The target is the ribosomal silencing factor RsfS from a Nitrospinota bacterium: MKKDFTPDQKKQIYACYHALMDKKAEEVLVLDLRGISSVADFFVICHGGSQRQVQAISDNVEQAFRSGGVKDYRVEGRETGTWVLMDFHDIVVHVFYHTARAFYALENLWSDARTLEGREIQAWG

The starting binder is a 120-residue nanobody: QVQLQESGGGLVQPGGSLRLSCTASESVDLIFFSGWYRQISGKERELVARISGSGGNTDYSDSVKGRFTITRDNTKNTVYLQMNSLKRGDTAVYYCNAELYSNRREQNIWGQGTQVTVSS

The two are predicted to dock like this:
């Protein structure tokens, strides 16, 4: 059931997680969707306490992926800061304002997916 | 391209009930929410009810709360609006709506509308 992570996956997930924590993103959740969904290999879901913080988190995450060489990615919703969706191909990152997160509850779409622990991810750095 | 088809509209007396259905043309891996809007003649389209993709969360406008119920059956790609205790003021064209993620894009999809008329 559990799948190993490649060195590239560990590097990307760690960089993403670090960028989120640097901007104090809250309730960070990393879902392993490999073999479960065709949308992406991993979903990263978090929230901020203000629209400005959501934008700051999103900008930092985008810079982290860009610095890691990811190209042709897509960003939706940056202007409002209510829900920013960033599609980096294998990893899709959702940065919500906290009330929007509560309604969409995206993690409930894949209730049987493995979640990665923050301590586990930090050990990859 | 995902298409939405409404059904179940019609003429009903005040106090009556109707059930609207909205079926998607194909299964979609990521639906953020589905909903029903209505357009009362001479007014702008307004939210009636919406339901999260998983079905766990719902929102209703104050004017329909307690009378209308939105549900979803993902095995049938269908969202329902049960409308009870209908009033003349509920007369409108009802539109199904979905916000989803397909082809690496957020997409906002609308049905063609179904008429609900409440009249004695």
């Amino acid at each position: 059931m559990k799948k190993d992570f490649t060195p590239d996956q560990k590097k990307q997930i760690y960089a993403c997680y670090h960028a989120l924590m640097d901007k104090k993103a809250e309730e960070v959740l990393v879902l392993d969707l490999r073999g479960i969904s065709s949308v992406a290999d991993f979903f990263v879901i978090c929230h901020g306490g203000s629209q400005r913080q959501v934008q700051a988190i999103s900008d930092n995450v985008e810079q982290a992926f860009r610095s890691g060489g990811v190209k042709d990615y897509r960003v939706e919703g940056r202007e409002t800061g209510t829900w920013v969706l960033m599609d980096f191909h294998d990893i899709v990152v959702h940065v919500f304002y906290h009330t929007a997160r509560a309604f969409y509850a995206l993690e409930n779409l894949w209730s049987d997916a493995r979640t990665l622990e923050g301590r586990e991810i930090q050990a990859w750095g | 391209q995902v298409q939405l088809q409404e059904s179940g509209g019609g003429l009903v007396q005040p106090g009556g009930s109707l059930r609207l259905s909205c079926t998607a043309s194909e299964s979609v891996d990521l639906i953020f929410f589905s909903g029903w809007y209505r357009q009362i003649s001479g007014k702008e389209r307004e939210l009636v009810a919406r339901i999260s993709g998983s079905g766990g969360n719902t929102d209703y406008s104050d004017s329909v709360k307690g009378r209308f119920t939105i549900t979803r059956d993902n095995t049938k790609n269908t969202v329902y609006l049960q409308m009870n205790s209908l009033k003349r003021g509920d007369t409108a064209v009802y539109y199904c709506n979905a916000e989803l993620y397909s082809n690496r894009r957020e997409q906002n999809i609308w049905g063609q509308g179904t008429q609900v008329t409440v009249s004695s």

The site on RsfS combines strand residues, including Phe43, Arg74, Glu76, Trp83, Leu85 and Asp87, with a largely helical stretch from Ala102 to Leu109 and loop residues such as Val39 and His89. Numbering is sequential along each chain, without an antibody scheme. All structures and binding effects are computed, and none has been tested experimentally.

The first candidate changes phenylalanine 33 to glycine in CDR1 and arginine 105 to tyrosine in CDR3. The phenylalanine rests against target Tyr104, and the arginine against the like-charged target Arg74. Judged against the starting design, the pair confers improved predicted binding, and both edits are kept. Gly33 has no lasting contact and Tyr105 only grazes Arg74. Binder Glu99 now hydrogen-bonds to target Tyr104 and binder Leu30 reaches target Trp110, while binder Asp29 loses its bond to target Ser38. Relief of charge repulsion may help, but neither edit is tested alone.

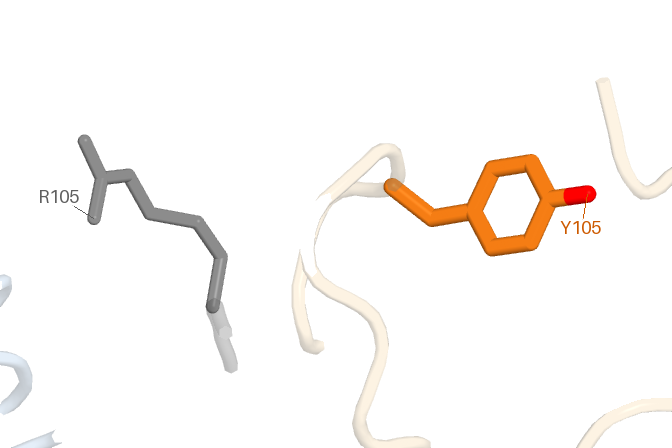
Arginine 105 to tyrosine, with the old side chain gray and the new one orange; target residues, blue in the close-ups, are too distant to appear here. Dashes in these pictures mark polar contacts in a single prediction; the discussion ignores those that don't recur across predictions.

Serine 52 to threonine alters a CDR2 residue that brushes target Phe103 and Tyr104. Set against the current lead, this variant is a much weaker predicted binder. It has no reliable placement, perhaps because the extra methyl crowds the loop.

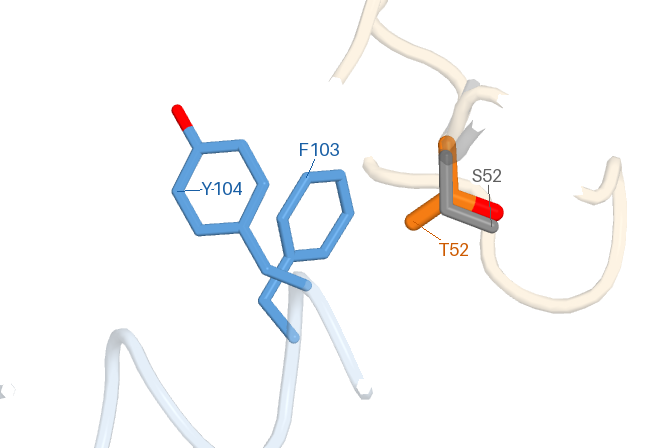
Serine 52 to threonine, beside target Phe103 and Tyr104.

Serine 102 to glutamate replaces a CDR3 residue whose backbone hydrogen-bonds to target Arg74. The binder ends up binding better in the model, and the edit carries forward. Glu102 makes no steady contact, and the backbone of binder Arg104 takes over the bond to Arg74. A loop adjustment or a more favorable charge could be responsible.

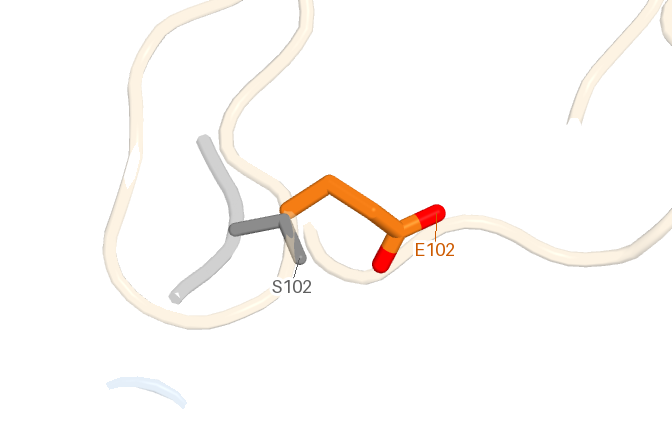
Serine 102 to glutamate, with no target residue near enough to draw.

Glutamate 99 to tyrosine edits the CDR3 side chain that touches and hydrogen-bonds to target Tyr104. Judged against the current lead, it confers sharply diminished predicted binding. The model cannot settle on a pose, suggesting that a bulky ring is a poor substitute for the carboxylate.

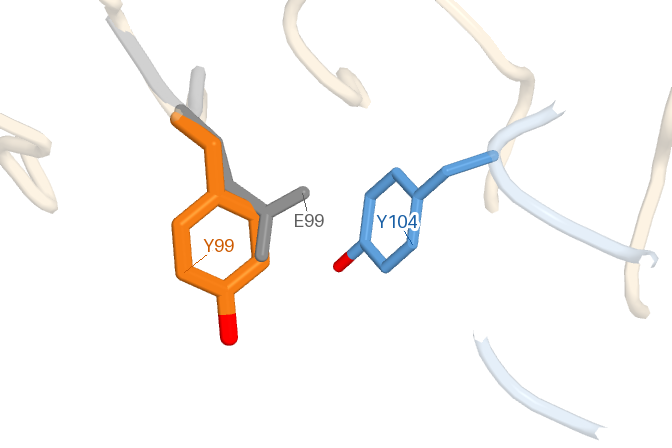
Glutamate 99 to tyrosine, overlaid on the earlier pose beside target Tyr104.

Arginine 104 to tyrosine removes a CDR3 side chain that forms a salt bridge with target Asp87 and lies against target His89. The variant is expected to be a far weaker binder. The tyrosine only skims target Arg74 and Asp87, and losing the charge pair is the likely cost.

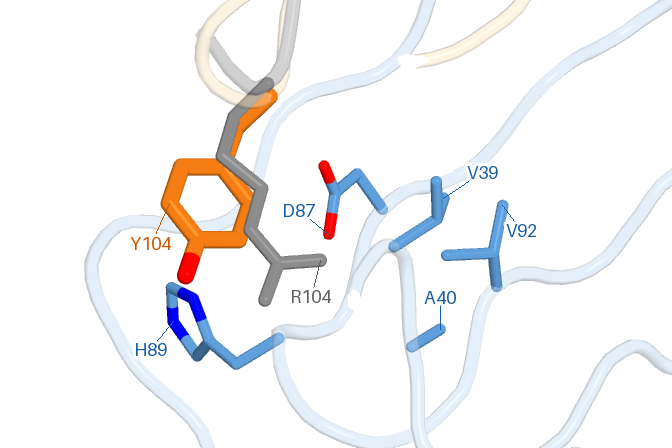
Arginine 104 to tyrosine, near target Val39, Asp87 and His89.

Serine 54 to aspartate adds a charge where CDR2 meets target Asn108. The binder ends up with about the same predicted binding, and the serine stays. The aspartate lightly touches target Asn108 and Leu109, so this position seems to have some latitude.

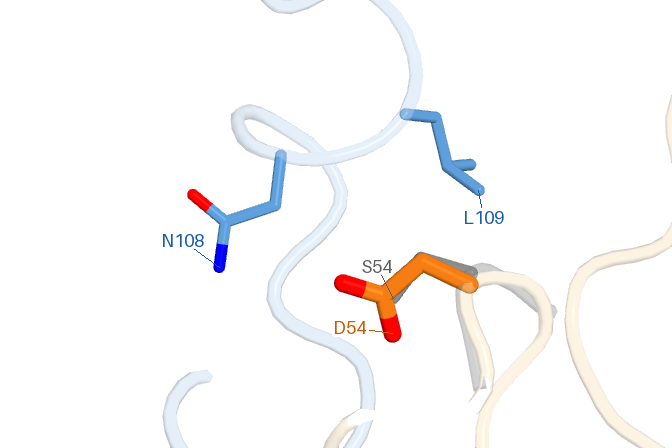
Serine 54 to aspartate, beside target Asn108 and Leu109.

The next candidate pairs isoleucine 51 to methionine with asparagine 57 to serine, both in CDR2. The isoleucine grazes target Phe103, while the asparagine leans on it and hydrogen-bonds to the target backbone at Ala102 and Phe103. Against the current lead, the pair confers greatly diminished predicted binding, with no dependable pose. Serine may be too short for those bonds, though the methionine could also be responsible.

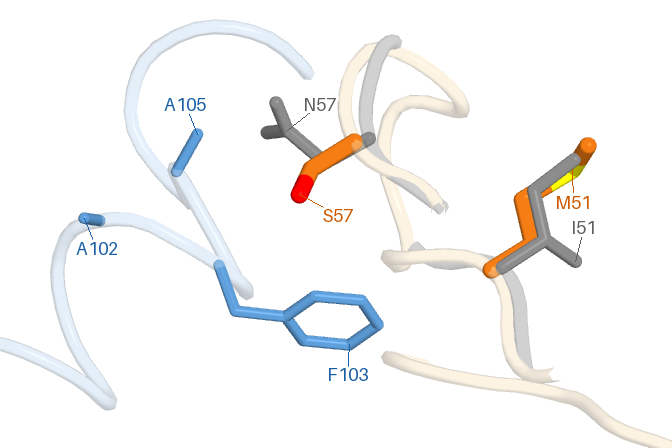
Asparagine 57 to serine and isoleucine 51 to methionine, overlaid on the earlier pose near target Ala102 and Phe103.

Arginine 104 to serine shortens the side chain paired with target Asp87. This variant is a much weaker binder in the model, and its placement is uncertain. Like tyrosine, serine lacks the positive charge that probably anchors the loop.

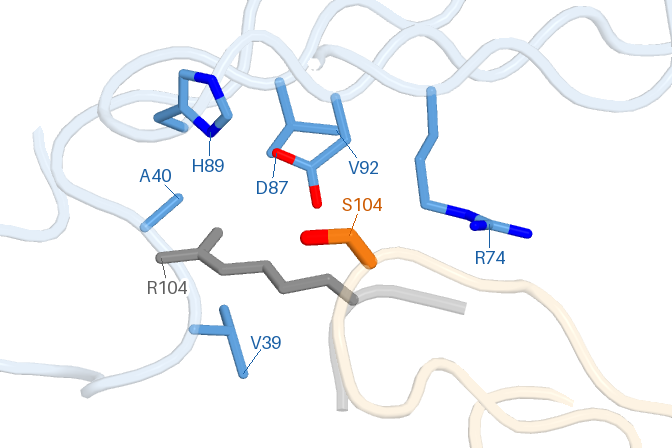
Arginine 104 to serine, overlaid on the earlier pose near target Arg74, Asp87 and His89.

Phenylalanine 32 to tyrosine adds a hydroxyl to the CDR1 ring nestled among target Trp83, Leu85, His94, Tyr104 and Leu106. The binder ends up with far worse predicted binding. The ring keeps the same neighbors, so contacts alone do not explain this; burying a polar group in a mostly hydrophobic pocket may be costly.

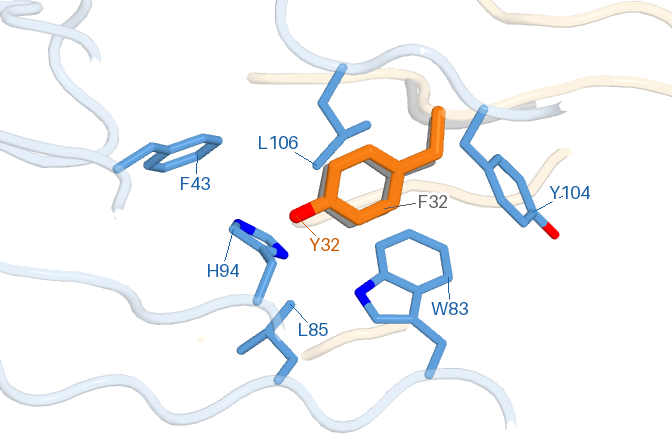
Phenylalanine 32 to tyrosine, among target Trp83, Leu85, His94, Tyr104 and Leu106.

Phenylalanine 32 to tyrosine is then combined with threonine 58 to histidine, at a CDR2 position just touching target Phe103. Judged against the current lead, these edits confer much diminished predicted binding. The binder docks differently, with Tyr32 against target Gly49 and Gln53 and His58 making no steady contact. The tyrosine is already damaging alone, so the histidine's share is unclear.

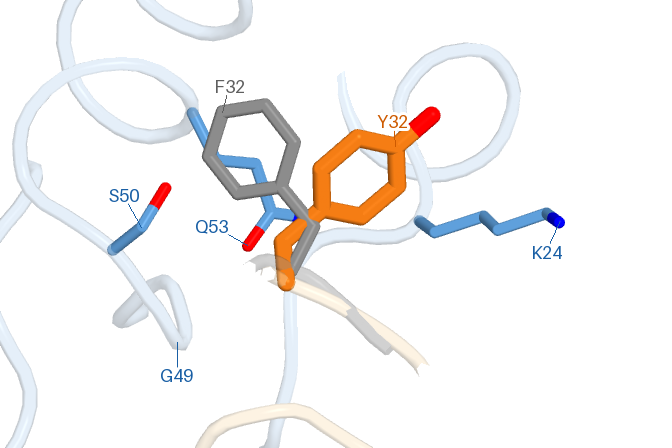
Phenylalanine 32 to tyrosine in the variant's pose, near target Gly49 and Gln53.

Tyrosine 101 to alanine removes a CDR3 ring that covers target Val39 and Leu85 and hydrogen-bonds to target Asp87. The variant is a far weaker predicted binder. Alanine reaches only Val39. Binder Leu30 loses target Phe43, and binder Phe32 trades target Leu85 and Tyr104 for Leu109, suggesting that the tyrosine also helps seat CDR1.

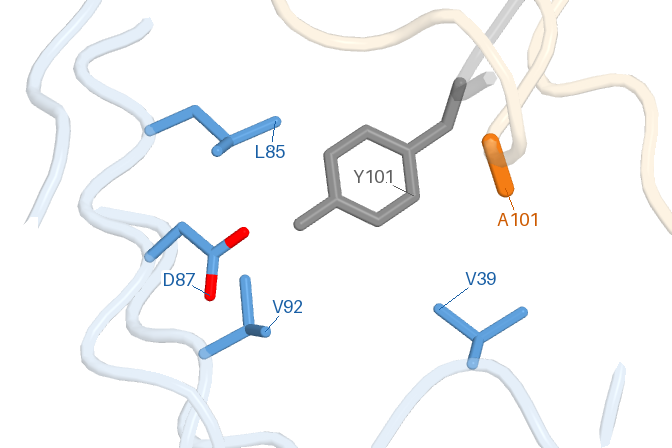
Tyrosine 101 to alanine, beside target Val39, Leu85 and Asp87.

Arginine 50 to isoleucine comes together with arginine 104 to glutamine. The former arginine, in CDR2, lies against target Phe103, and the latter pairs with target Asp87. The binder ends up binding far worse in the model, without a trustworthy pose. A lost salt bridge would fit earlier results, but this candidate cannot separate the edits.

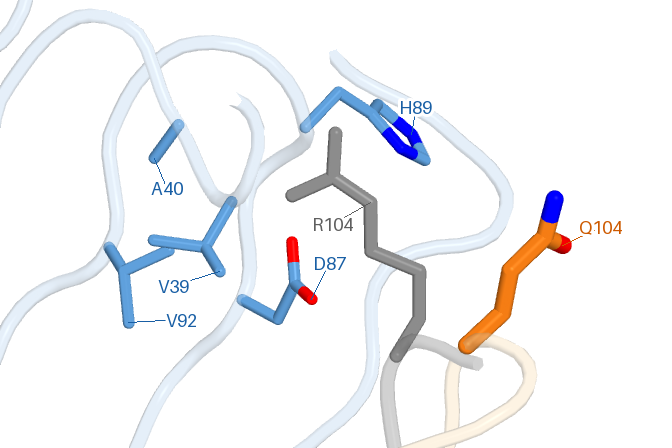
Arginine 104 to glutamine, overlaid on the earlier pose near target Asp87 and His89.

Glycine 53 to asparagine adds a side chain where CDR2 skims target Leu109. Against the current lead, it confers greatly diminished predicted binding. The contact remains faint, and binder Arg104 loses its backbone bond to target Arg74. The loop may need glycine's small size or backbone freedom.

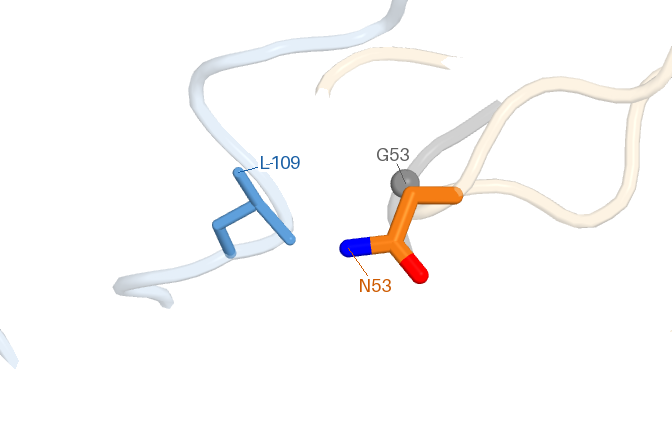
Glycine 53 to asparagine, beside target Leu109.

Glutamate 106 to tyrosine replaces a CDR3 residue in marginal contact with target Glu76 and Trp83. This variant is a stronger predicted binder and becomes the current lead. The ring settles against both residues, probably adding useful packing while removing a negative charge near Glu76.

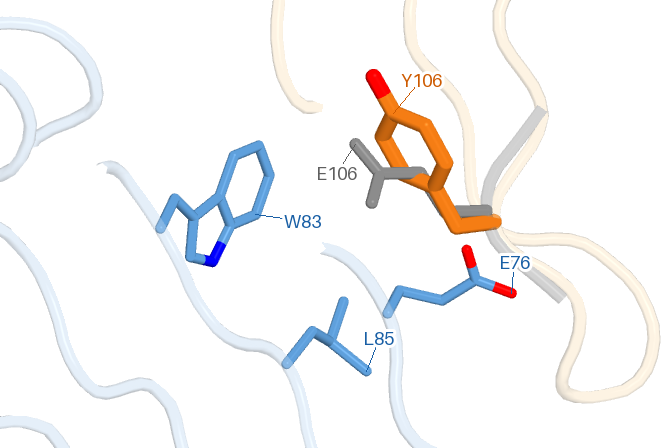
Glutamate 106 to tyrosine, beside target Glu76, Trp83 and Leu85.

Isoleucine 51 to valine is paired with tyrosine 101 to glycine. The isoleucine brushes target Phe103, and the tyrosine spans target Val39, Leu85 and Asp87. The binder ends up with far worse predicted binding and no convincing placement. Losing the ring could suffice, given the alanine result, but the valine's effect is unknown.

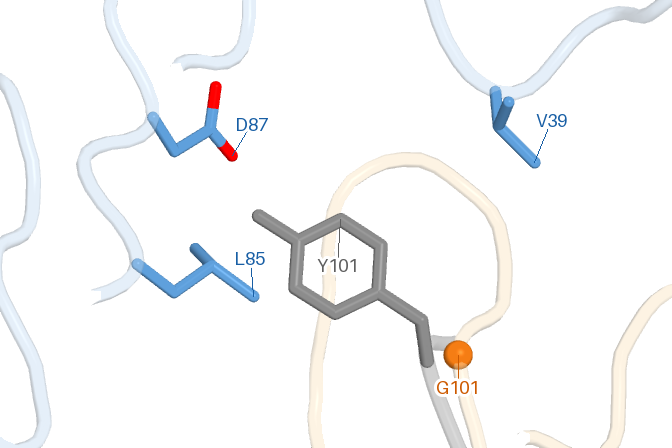
Tyrosine 101 to glycine, near target Val39, Leu85 and Asp87.

Glycine 53 to tyrosine puts a ring at the light contact with target Leu109. Judged against the current lead, it confers sharply diminished predicted binding. The ring does meet Leu109, and small gains appear elsewhere, but binder Tyr101 no longer rests against target Asp87 and binder Arg104 loses its bonds to the target backbone at Asp72 and Asp87. As with asparagine, a side chain here seems to disturb distant CDR3 contacts.

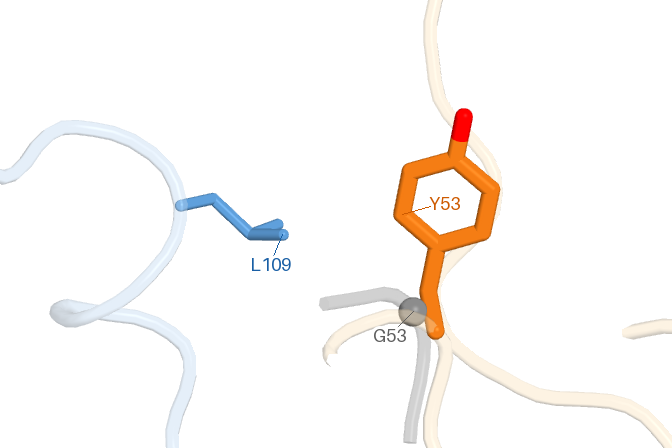
Glycine 53 to tyrosine, beside target Leu109.

Arginine 50 to isoleucine, now alone, changes a side chain lying against target Phe103. The variant is a weaker predicted binder. Isoleucine keeps that contact, but binder Arg104 loses its bonds to target Asp72 and Arg74 while gaining one to target Ser38, and binder Tyr101 eases off target Asp87. Arg50 may help set the binder's overall orientation.

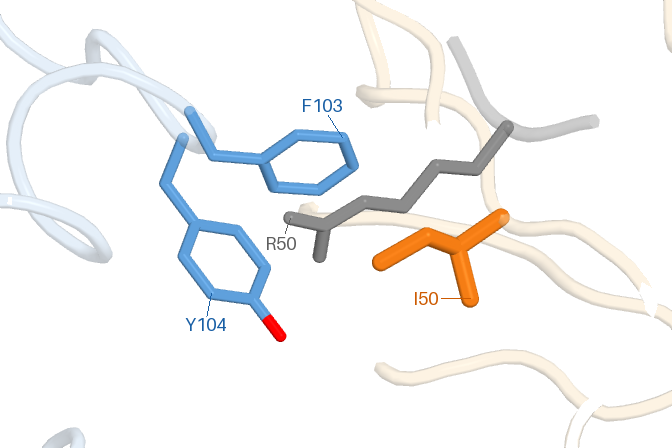
Arginine 50 to isoleucine, beside target Phe103 and Tyr104.

Arginine 50 to tyrosine is combined with arginine 104 to asparagine. The former arginine contacts target Phe103, while the latter bonds to target Asp72, Arg74, Asp87 and His89. The binder ends up binding far worse in the model, and no pose is well supported. Every tested replacement for Arg104 gives up the salt bridge, although position 50 may also contribute here.

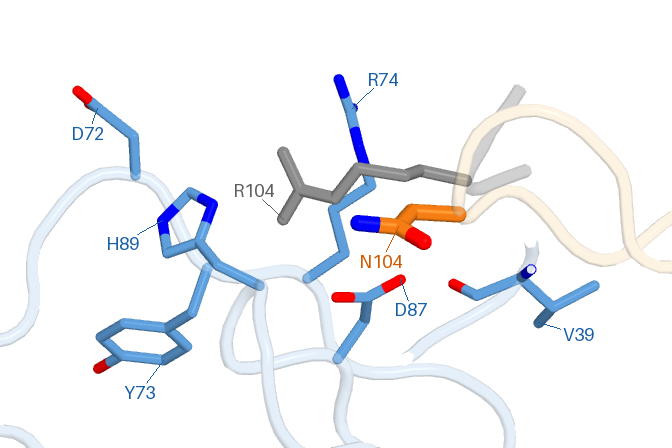
Arginine 104 to asparagine, overlaid on the earlier pose near target Asp72, Arg74, Asp87 and His89.

The best design carries phenylalanine 33 to glycine, serine 102 to glutamate, arginine 105 to tyrosine and glutamate 106 to tyrosine. It is predicted to bind far better than the start, with a confidently modeled interface in which binder Tyr105 now hydrogen-bonds to target Arg74.

Its sequence is: QVQLQESGGGLVQPGGSLRLSCTASESVDLIFGSGWYRQISGKERELVARISGSGGNTDYSDSVKGRFTITRDNTKNTVYLQMNSLKRGDTAVYYCNAELYENRYYQNIWGQGTQVTVSS

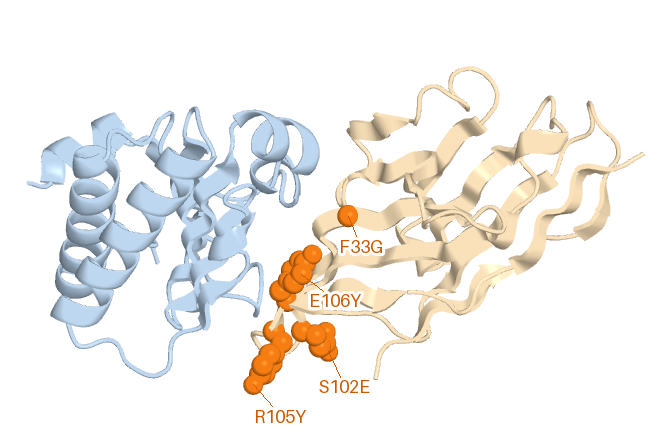
The final complex, with the target pale blue, the binder pale orange and the changed side chains as orange spheres.

For this target, the predictions favor phenylalanine at binder position 32, in the pocket around target Trp83, Leu85 and Leu106. In CDR3 they favor Glu99 bonding to target Tyr104, Tyr101 bridging target Val39, Leu85 and Asp87, and Arg104 pairing with that same aspartate. Glutamate suits binder position 102, and tyrosine suits 106, against target Glu76 and Trp83. Gly33 and Tyr105 are supported only as a pair. In CDR2, the models prefer Arg50, Ser52 and Gly53; Asn57 bonds to the target backbone but is not tested alone, and position 54 accepts serine or aspartate.

The predictions argue against a hydroxyl on the binder's ring at 32, extra bulk at 52 or 53, a small residue at 101 and a neutral one at 104. Placing like charges beside target Arg74 or Glu76 is probably also best avoided.